Side-chain swaps in a nanobody against a DUF433 protein

A tyrosine sits in a helix at the middle of this binding site, with a run of aspartates to one side and a methionine, a proline and a phenylalanine in nearby loops. The target is a bacterial DUF433 domain-containing protein, and the binder is a nanobody (VHH). Nothing here rests on binding measurements: every structure and every effect is a prediction.

Target sequence: MGNNLITISPEIMGGTPVFGGTRVPVQTLFEYLEAGDTIDDFLDGFPTVTREQVVAVLETAKVRVLTEVR

Starting nanobody: EVQLVESGGGLVQPGGSLRLSCAASGFTFKRHISIHWVRRAPGKGEELVARIGFRDGETYYADSVKGRFTISADISKNTAYLQMNSLRVEDTAVYYCARGYLIYYYGDYSYYIHHWGQGTLVTVSS

Folding the sequences together gives this model.
Amino acid sequence: MGNNLITISPEIMGGTPVFGGTRVPVQTLFEYLEAGDTIDDFLDGFPTVTREQVVAVLETAKVRVLTEVR
Amino acid sequence: EVQLVESGGGLVQPGGSLRLSCAASGFTFKRHISIHWVRRAPGKGEELVARIGFRDGETYYADSVKGRFTISADISKNTAYLQMNSLRVEDTAVYYCARGYLIYYYGDYSYYIHHWGQGTLVTVSS
Repeated sequence: MGNNLITISPEIMGGTPVFGGTRVPVQTLFEYLEAGDTIDDFLDGFPTVTREQVVAVLETAKVRVLTEVR
Repeated sequence: EVQLVESGGGLVQPGGSLRLSCAASGFTFKRHISIHWVRRAPGKGEELVARIGFRDGETYYADSVKGRFTISADISKNTAYLQMNSLRVEDTAVYYCARGYLIYYYGDYSYYIHHWGQGTLVTVSS
């Protein structure tokens, strides 16, 4: 777990970063959340993605923000 | 359970009108949702007829129906509609309602469709 949280492959959506094991772009999650949709709303539309994967991506983003901001 | 139930199809003469309904259950029309009307004529493939997206109310119409068909929705009734005016024989088809979700990539988007209704038959003949 974690080593393949995000997959980038030219054979999957032309190299778009996707949730591992899926063809769902990680960008889609952020667009949903920024528009005010919930994690449950996203998972309803993209059931091949797990809640654990969503949380892991969010934690990754959170750590980056907290360690990059001065 | 997610369901889409179409109604309002039937036999109509050329130049006539019909209003199709798509009653949704098991979900609500949230901003990431879209409703699509797709038709299949005998011996032909699928044609996207119209779409309404609930993010911004944006609509799309196939060139073959522009100016004659209008898609709309009543969020409080969880129902989408297709008003079909000035019907032609070539509009004869089974009309399906489908639910789509916005999918974003490369600063672009498209719709992922994963639920379809059973269809309602529209026959236009003299």

Residues are numbered sequentially along each chain, without an antibody numbering scheme. At the start, the binder's CDR1 faces target Y32, D37 and D41, while its CDR3 stretches from target D44 and F46 across to M13 and T16. Each variant is built on the current lead, initially the starting nanobody, and compared with it.

1. What does Y to G at position 106 in CDR3 do? Predicted affinity stays about the same, and the swap is not kept. The tyrosine lies against target T16 and hydrogen bonds through its backbone to target Q27. Glycine gives up the packing but keeps the bond, which suggests that the ring adds little.

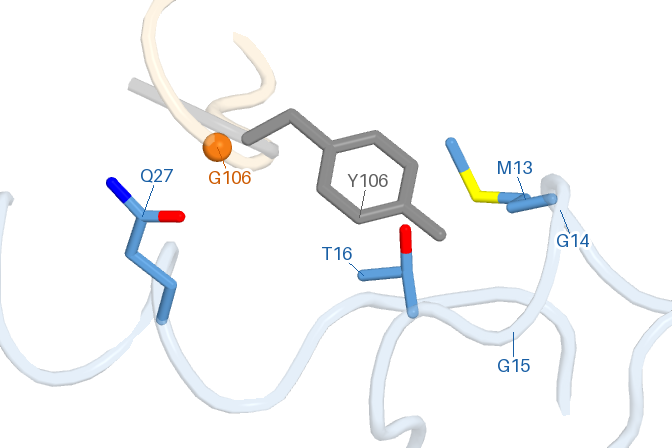
Y to G at position 106, with the old side chain in gray, the new residue in orange and target M13, T16 and Q27 in blue. Only one of the repeated predictions is pictured each time, with dashes for its possible hydrogen bonds; the discussion ignores those that don't recur across predictions.

2. How does Y to G at position 104 in CDR3 fare? Predicted affinity decreases, so the tyrosine stays. It nestles among target Q27, T28, E31 and Y32, with a backbone hydrogen bond to T28. The glycine variant cannot be placed reliably, leaving its contacts unknown, but losing a broad ring against this helix is a plausible cause.

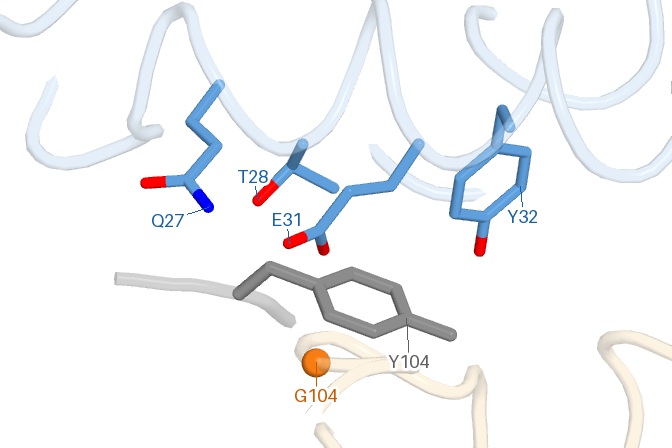
Y to G at position 104, beside target Q27, T28, E31 and Y32.

3. What follows from L to K at position 102 in CDR3? Predicted affinity increases, and this variant becomes the current lead. Leucine and lysine make the same backbone hydrogen bond to target Y32, so the contacts do not explain the gain. A positive charge may suit this acidic site, although the lysine forms no salt bridge.

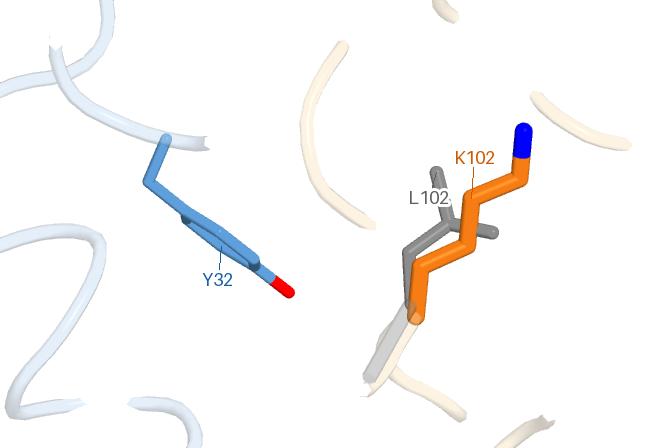
L to K at position 102, next to target Y32.

4. What happens with H to K at position 32 in CDR1? The swap decreases predicted affinity and is dropped. Histidine rests against target Y32 and D41. Lysine keeps the D41 contact and forms salt bridges to target D41 and D44, but it leaves Y32, and binder Y101 stops packing against D44. The new charge pairs apparently fail to repay the lost fit.

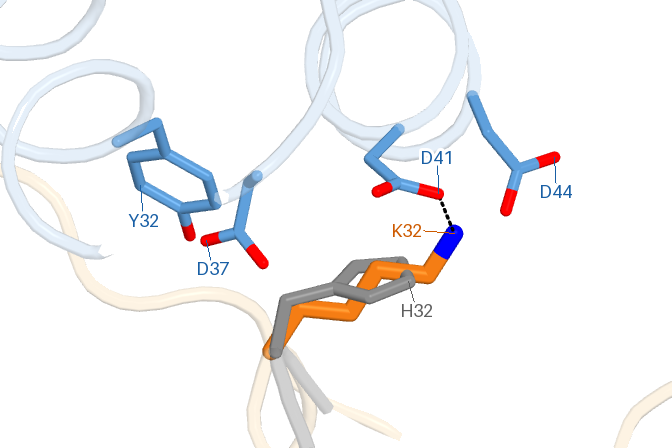
H to K at position 32, with target Y32, D37, D41 and D44.

5. How does the design respond to R to Y at position 99 in CDR3? Predicted affinity decreases, and arginine is retained. Its salt bridge to target D44 disappears, and the uncharged tyrosine finds no lasting partner. Binder Y101 also loses its packing against D44. Binder I103 picks up target T28, which seems too little to replace the charge pair.

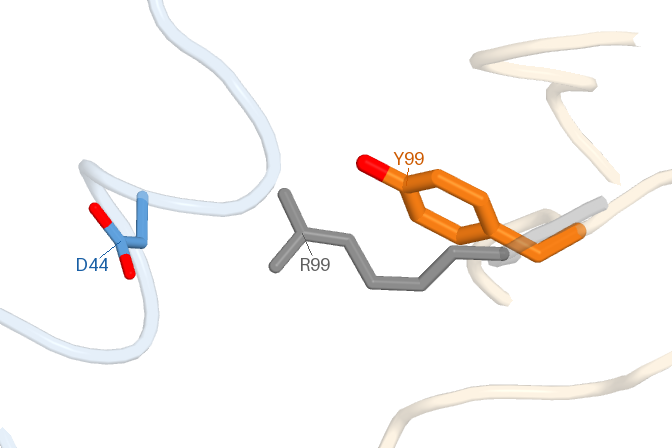
R to Y at position 99, near target D44.

6. What comes of Y to W at position 106? There is no clear change in predicted affinity, so the current lead stands. In that lead, the tyrosine offers only its backbone hydrogen bond to target Q27. Tryptophan keeps this, hydrogen bonds to target T16 and leans on target P17. Extra contacts with this loop appear to be worth little.

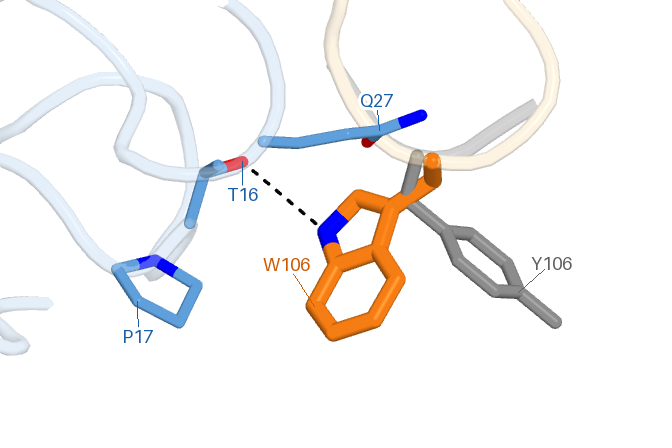
Y to W at position 106, with target T16, P17 and Q27.

7. What is the effect of Y to D at position 112 in CDR3? Predicted affinity holds roughly level, and the swap is set aside. Tyrosine packs against target F46, which aspartate only grazes, while binder H32 gains a hydrogen bond to target D44. Either the ring contact is minor or the new bond offsets its loss.

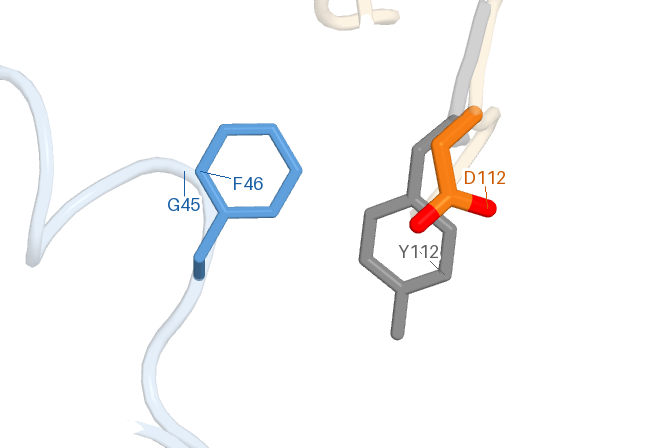
Y to D at position 112, beside target G45 and F46.

8. How does K to H at position 30 in CDR1 turn out? Predicted affinity decreases, so lysine remains. In the current lead it only brushes target D41, and histidine makes no stable contact. Elsewhere, binder H32 engages target D37 and binder I103 reaches target T28, but target D44 loses both its salt bridge with binder R99 and its packing with binder Y101. The cost may therefore be indirect.

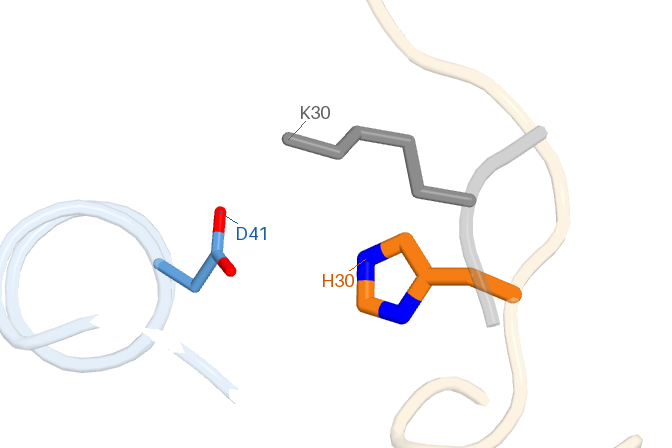
K to H at position 30, near target D41.

9. What if R to K at position 99, Y to H at position 101 and Y to Q at position 104 come together in CDR3? Predicted affinity decreases, and none is kept. Lysine preserves the salt bridge to target D44. Histidine still lies against target D44, G45 and F46 but lacks tyrosine's hydrogen bond to D44. Glutamine keeps the backbone bond to target T28 and the packing against E31, losing the packing against Q27, T28 and Y32. Binder H32 and H114 gain contacts with target D44 and P47, respectively. Thinner packing at 104 is a plausible cause, but no single swap can be blamed.

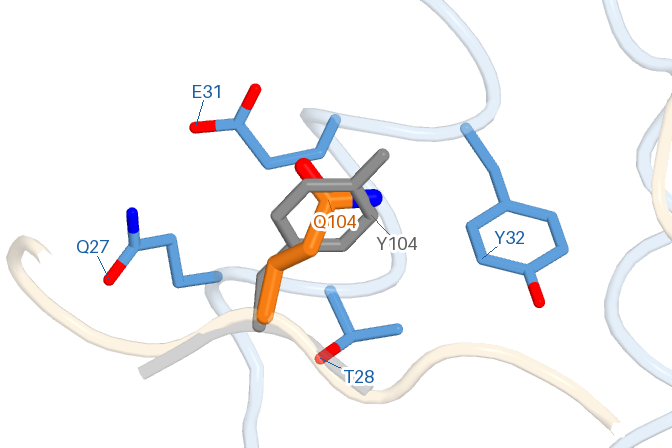
Y to Q at position 104, with target Q27, T28, E31 and Y32.

10. What does Y to P at position 101 bring? It decreases predicted affinity and is discarded. Proline touches target G45 and F46 but not D44, and the binder shifts. Binder H32 bonds to target D44 and binder Y111 meets target R23, but binder I103 leaves target P25, and binder Y104 loses its packing against target Q27 and its backbone bond to T28. Proline's constrained backbone probably distorts the loop.

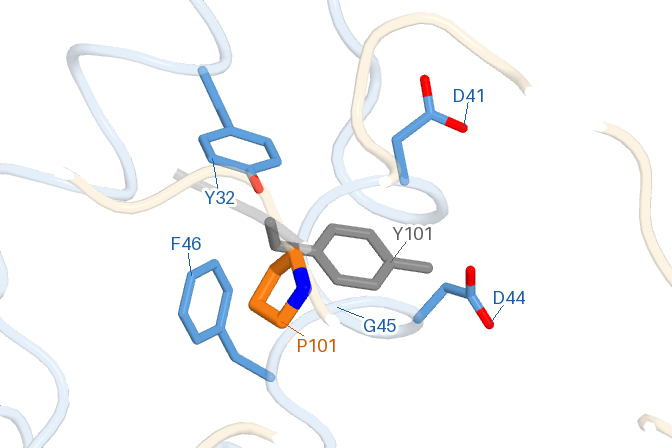
Y to P at position 101, with target Y32, D41, D44, G45 and F46.

11. What about I to T at position 33 in CDR1? Predicted affinity decreases, and isoleucine stays. Neither residue holds a contact with the target, and the other changes are gains: binder I103 against target T28, and binder H114 against target P47. These do not explain the result. Isoleucine may help support the binder's own loop.

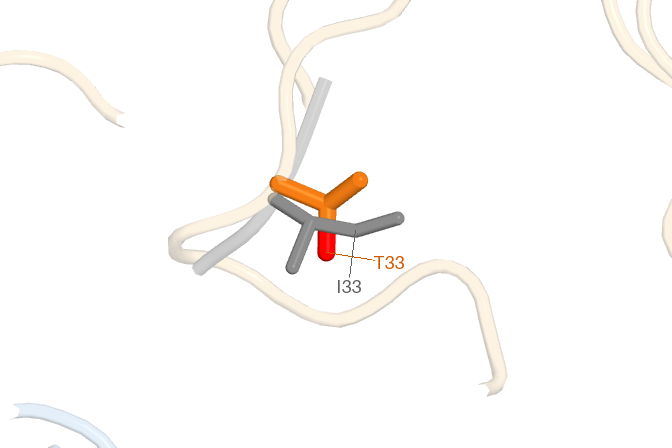
I to T at position 33, with no target residue close enough to be drawn.

12. How does Y to D at position 101 compare? Predicted affinity is essentially unchanged, and so is the current lead. Aspartate keeps the packing against target G45 and F46 but gives up tyrosine's contacts with D44. Meanwhile, binder H32 gains hydrogen bonds to target D44 and the backbone of D41, which may balance the loss.

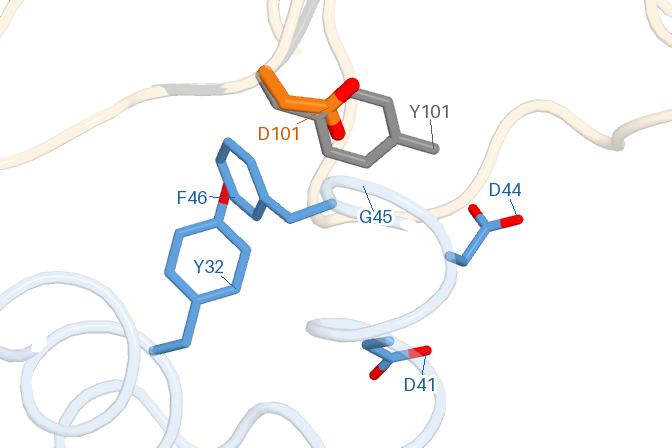
Y to D at position 101, near target D41, D44, G45 and F46.

13. What results from Y to N at position 105 in CDR3? Predicted affinity hardly moves, and the swap is not adopted. Tyrosine covers target M13, T16 and P25, whereas asparagine touches only T16 and hydrogen bonds to it. Binder H114 also loses a hydrogen bond to the backbone of target G45. A polar contact can apparently stand in for the ring here.

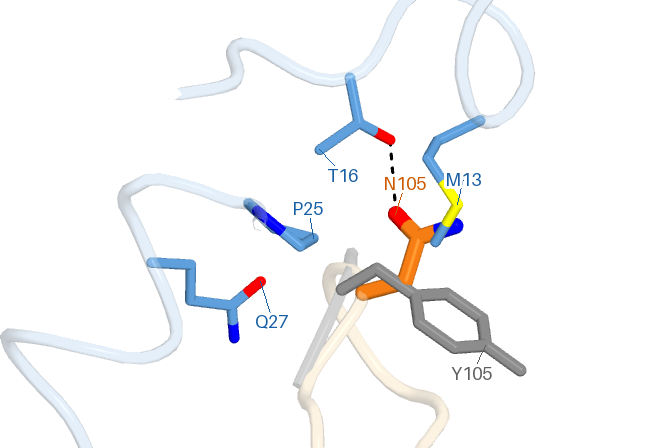
Y to N at position 105, with target M13, T16, P25 and Q27.

14. What does Y to V at position 101 do? Predicted affinity increases, making this the current lead. Valine sits against target G45 and F46 and releases D44. As with aspartate, binder H32 gains hydrogen bonds to target D44 and the backbone of D41, though here binder H114 loses its bond to target G45. Valine may make room for H32 without aspartate's charge or proline's backbone constraint.

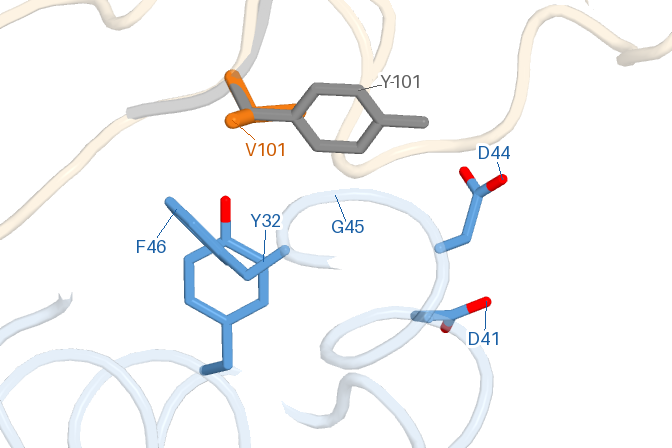
Y to V at position 101, beside target D41, D44, G45 and F46.

15. What happens when S to A at position 34, K to L at position 102 and Y to G at position 106 are combined? Together they increase predicted affinity, and all three enter the current lead. Position 34, in CDR1, has no persistent target contact before or after. Leucine adds packing against target Y32 to the existing backbone bond, and glycine keeps the backbone bond to target Q27. Binder H114 regains its bond to target G45, while binder R55 loses a salt bridge to target D37. Credit cannot be assigned, especially as earlier single swaps favored lysine at 102 and found glycine at 106 neutral.

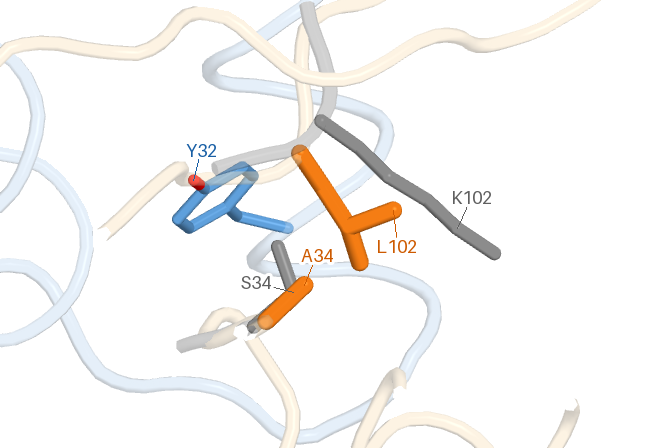
K to L at position 102 and S to A at position 34, with target Y32.

16. How do R to G at position 31, Y to W at position 105 and G to Y at position 106 fare together? Predicted affinity decreases, and the set is dropped. Glycine removes a CDR1 salt bridge to target D37, although binder R55 forms one instead. Tryptophan covers the same target residues as before, and the tyrosine at 106 adds T16 packing and hydrogen bonds to the target backbone at G15 and T16. Binder H32 and R99 lose their bonds to the target backbone, and binder L102 its packing against target Y32. Losing R31 may matter most, but it is not tested alone.

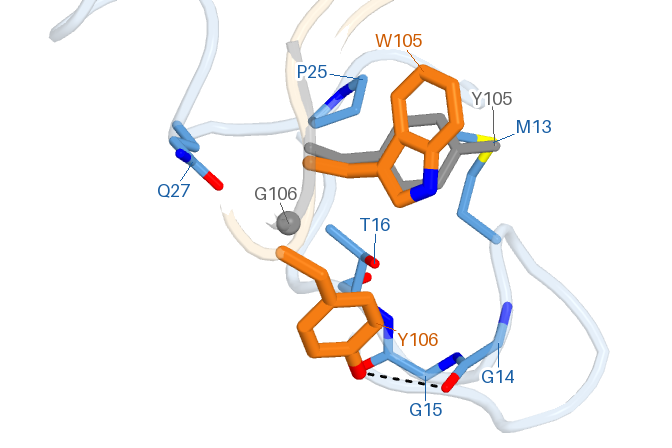
Y to W at position 105 and G to Y at position 106, with target M13, G15, T16, P25 and Q27.

17. What does R to Y at position 99 do in the current lead? Predicted affinity decreases sharply, and arginine stays. Here it both forms a salt bridge with target D44 and hydrogen bonds to that residue's backbone. The tyrosine variant yields no trustworthy binding arrangement. As in variant 5, the likely cause is the missing positive partner for D44.

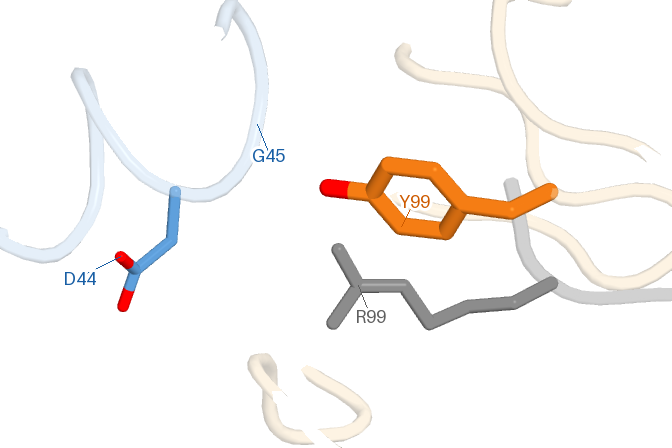
R to Y at position 99, near target D44 and G45.

18. What follows from V to Y at position 101? Predicted affinity decreases, so valine is retained. Tyrosine keeps target G45 and F46, adds packing against target Y32 and D44, and hydrogen bonds to D44, while binder R31 reaches target A35. However, binder H32 loses its hydrogen bonds to target D41 and D44, and binder R99 its bond to the D44 backbone. The larger ring seems to make its contacts at its neighbors' expense.

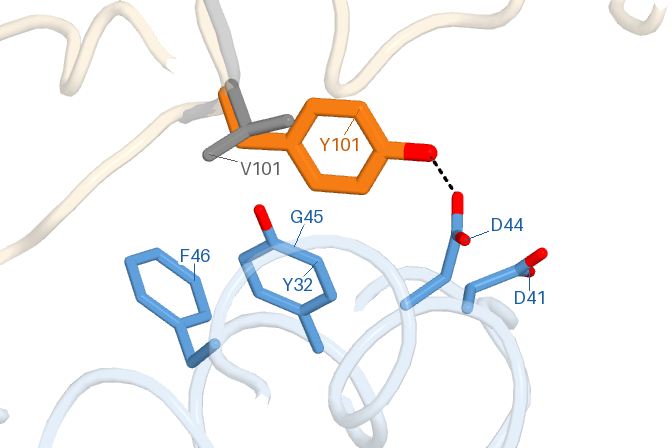
V to Y at position 101, with target Y32, D41, D44, G45 and F46.

The best design overall is variant 15, whose predicted affinity is far above the start's and whose interface is modelled with confidence. It differs from the start by S to A at position 34, Y to V at position 101 and Y to G at position 106.

Final sequence: EVQLVESGGGLVQPGGSLRLSCAASGFTFKRHIAIHWVRRAPGKGEELVARIGFRDGETYYADSVKGRFTISADISKNTAYLQMNSLRVEDTAVYYCARGVLIYYGGDYSYYIHHWGQGTLVTVSS

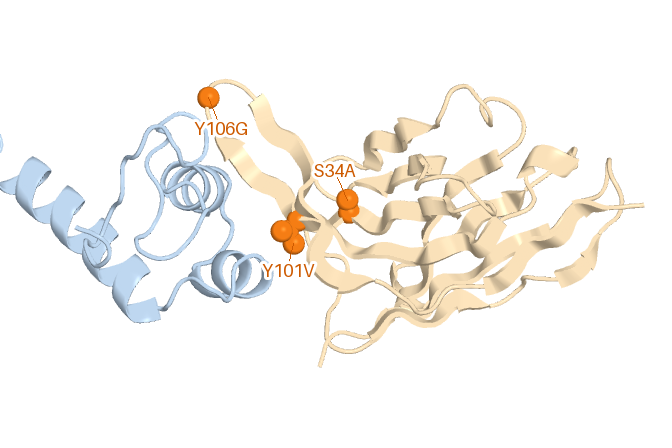
The whole final complex, with the target in pale blue, the binder in pale orange and the side chains that differ from the start as orange spheres.

Against this target's aspartates, the predictions favor well-placed positive side chains: R99 for target D44, with K30 and probably R31 for target D41 and D37. At binder position 32 they prefer histidine, which combines packing against target Y32 with hydrogen bonds, over lysine.

In CDR3, they favor a small nonpolar residue at 101 against target G45 and F46, and a broad aromatic ring at 104 along the target helix from Q27 to Y32. Binder I103 rests against target P25 and F46, though no swap tests it. Positions 102 and 106 hydrogen bond through their backbones with every side chain tried, and 105, 106 and 112 tolerate quite different residues.

The predictions argue against removing the charge at 99 or the ring at 104, and against proline at 101, histidine at 30 or threonine at 33. They also favor judging a swap by its effect on neighboring residues, since a side chain can gain contacts while predicted affinity decreases.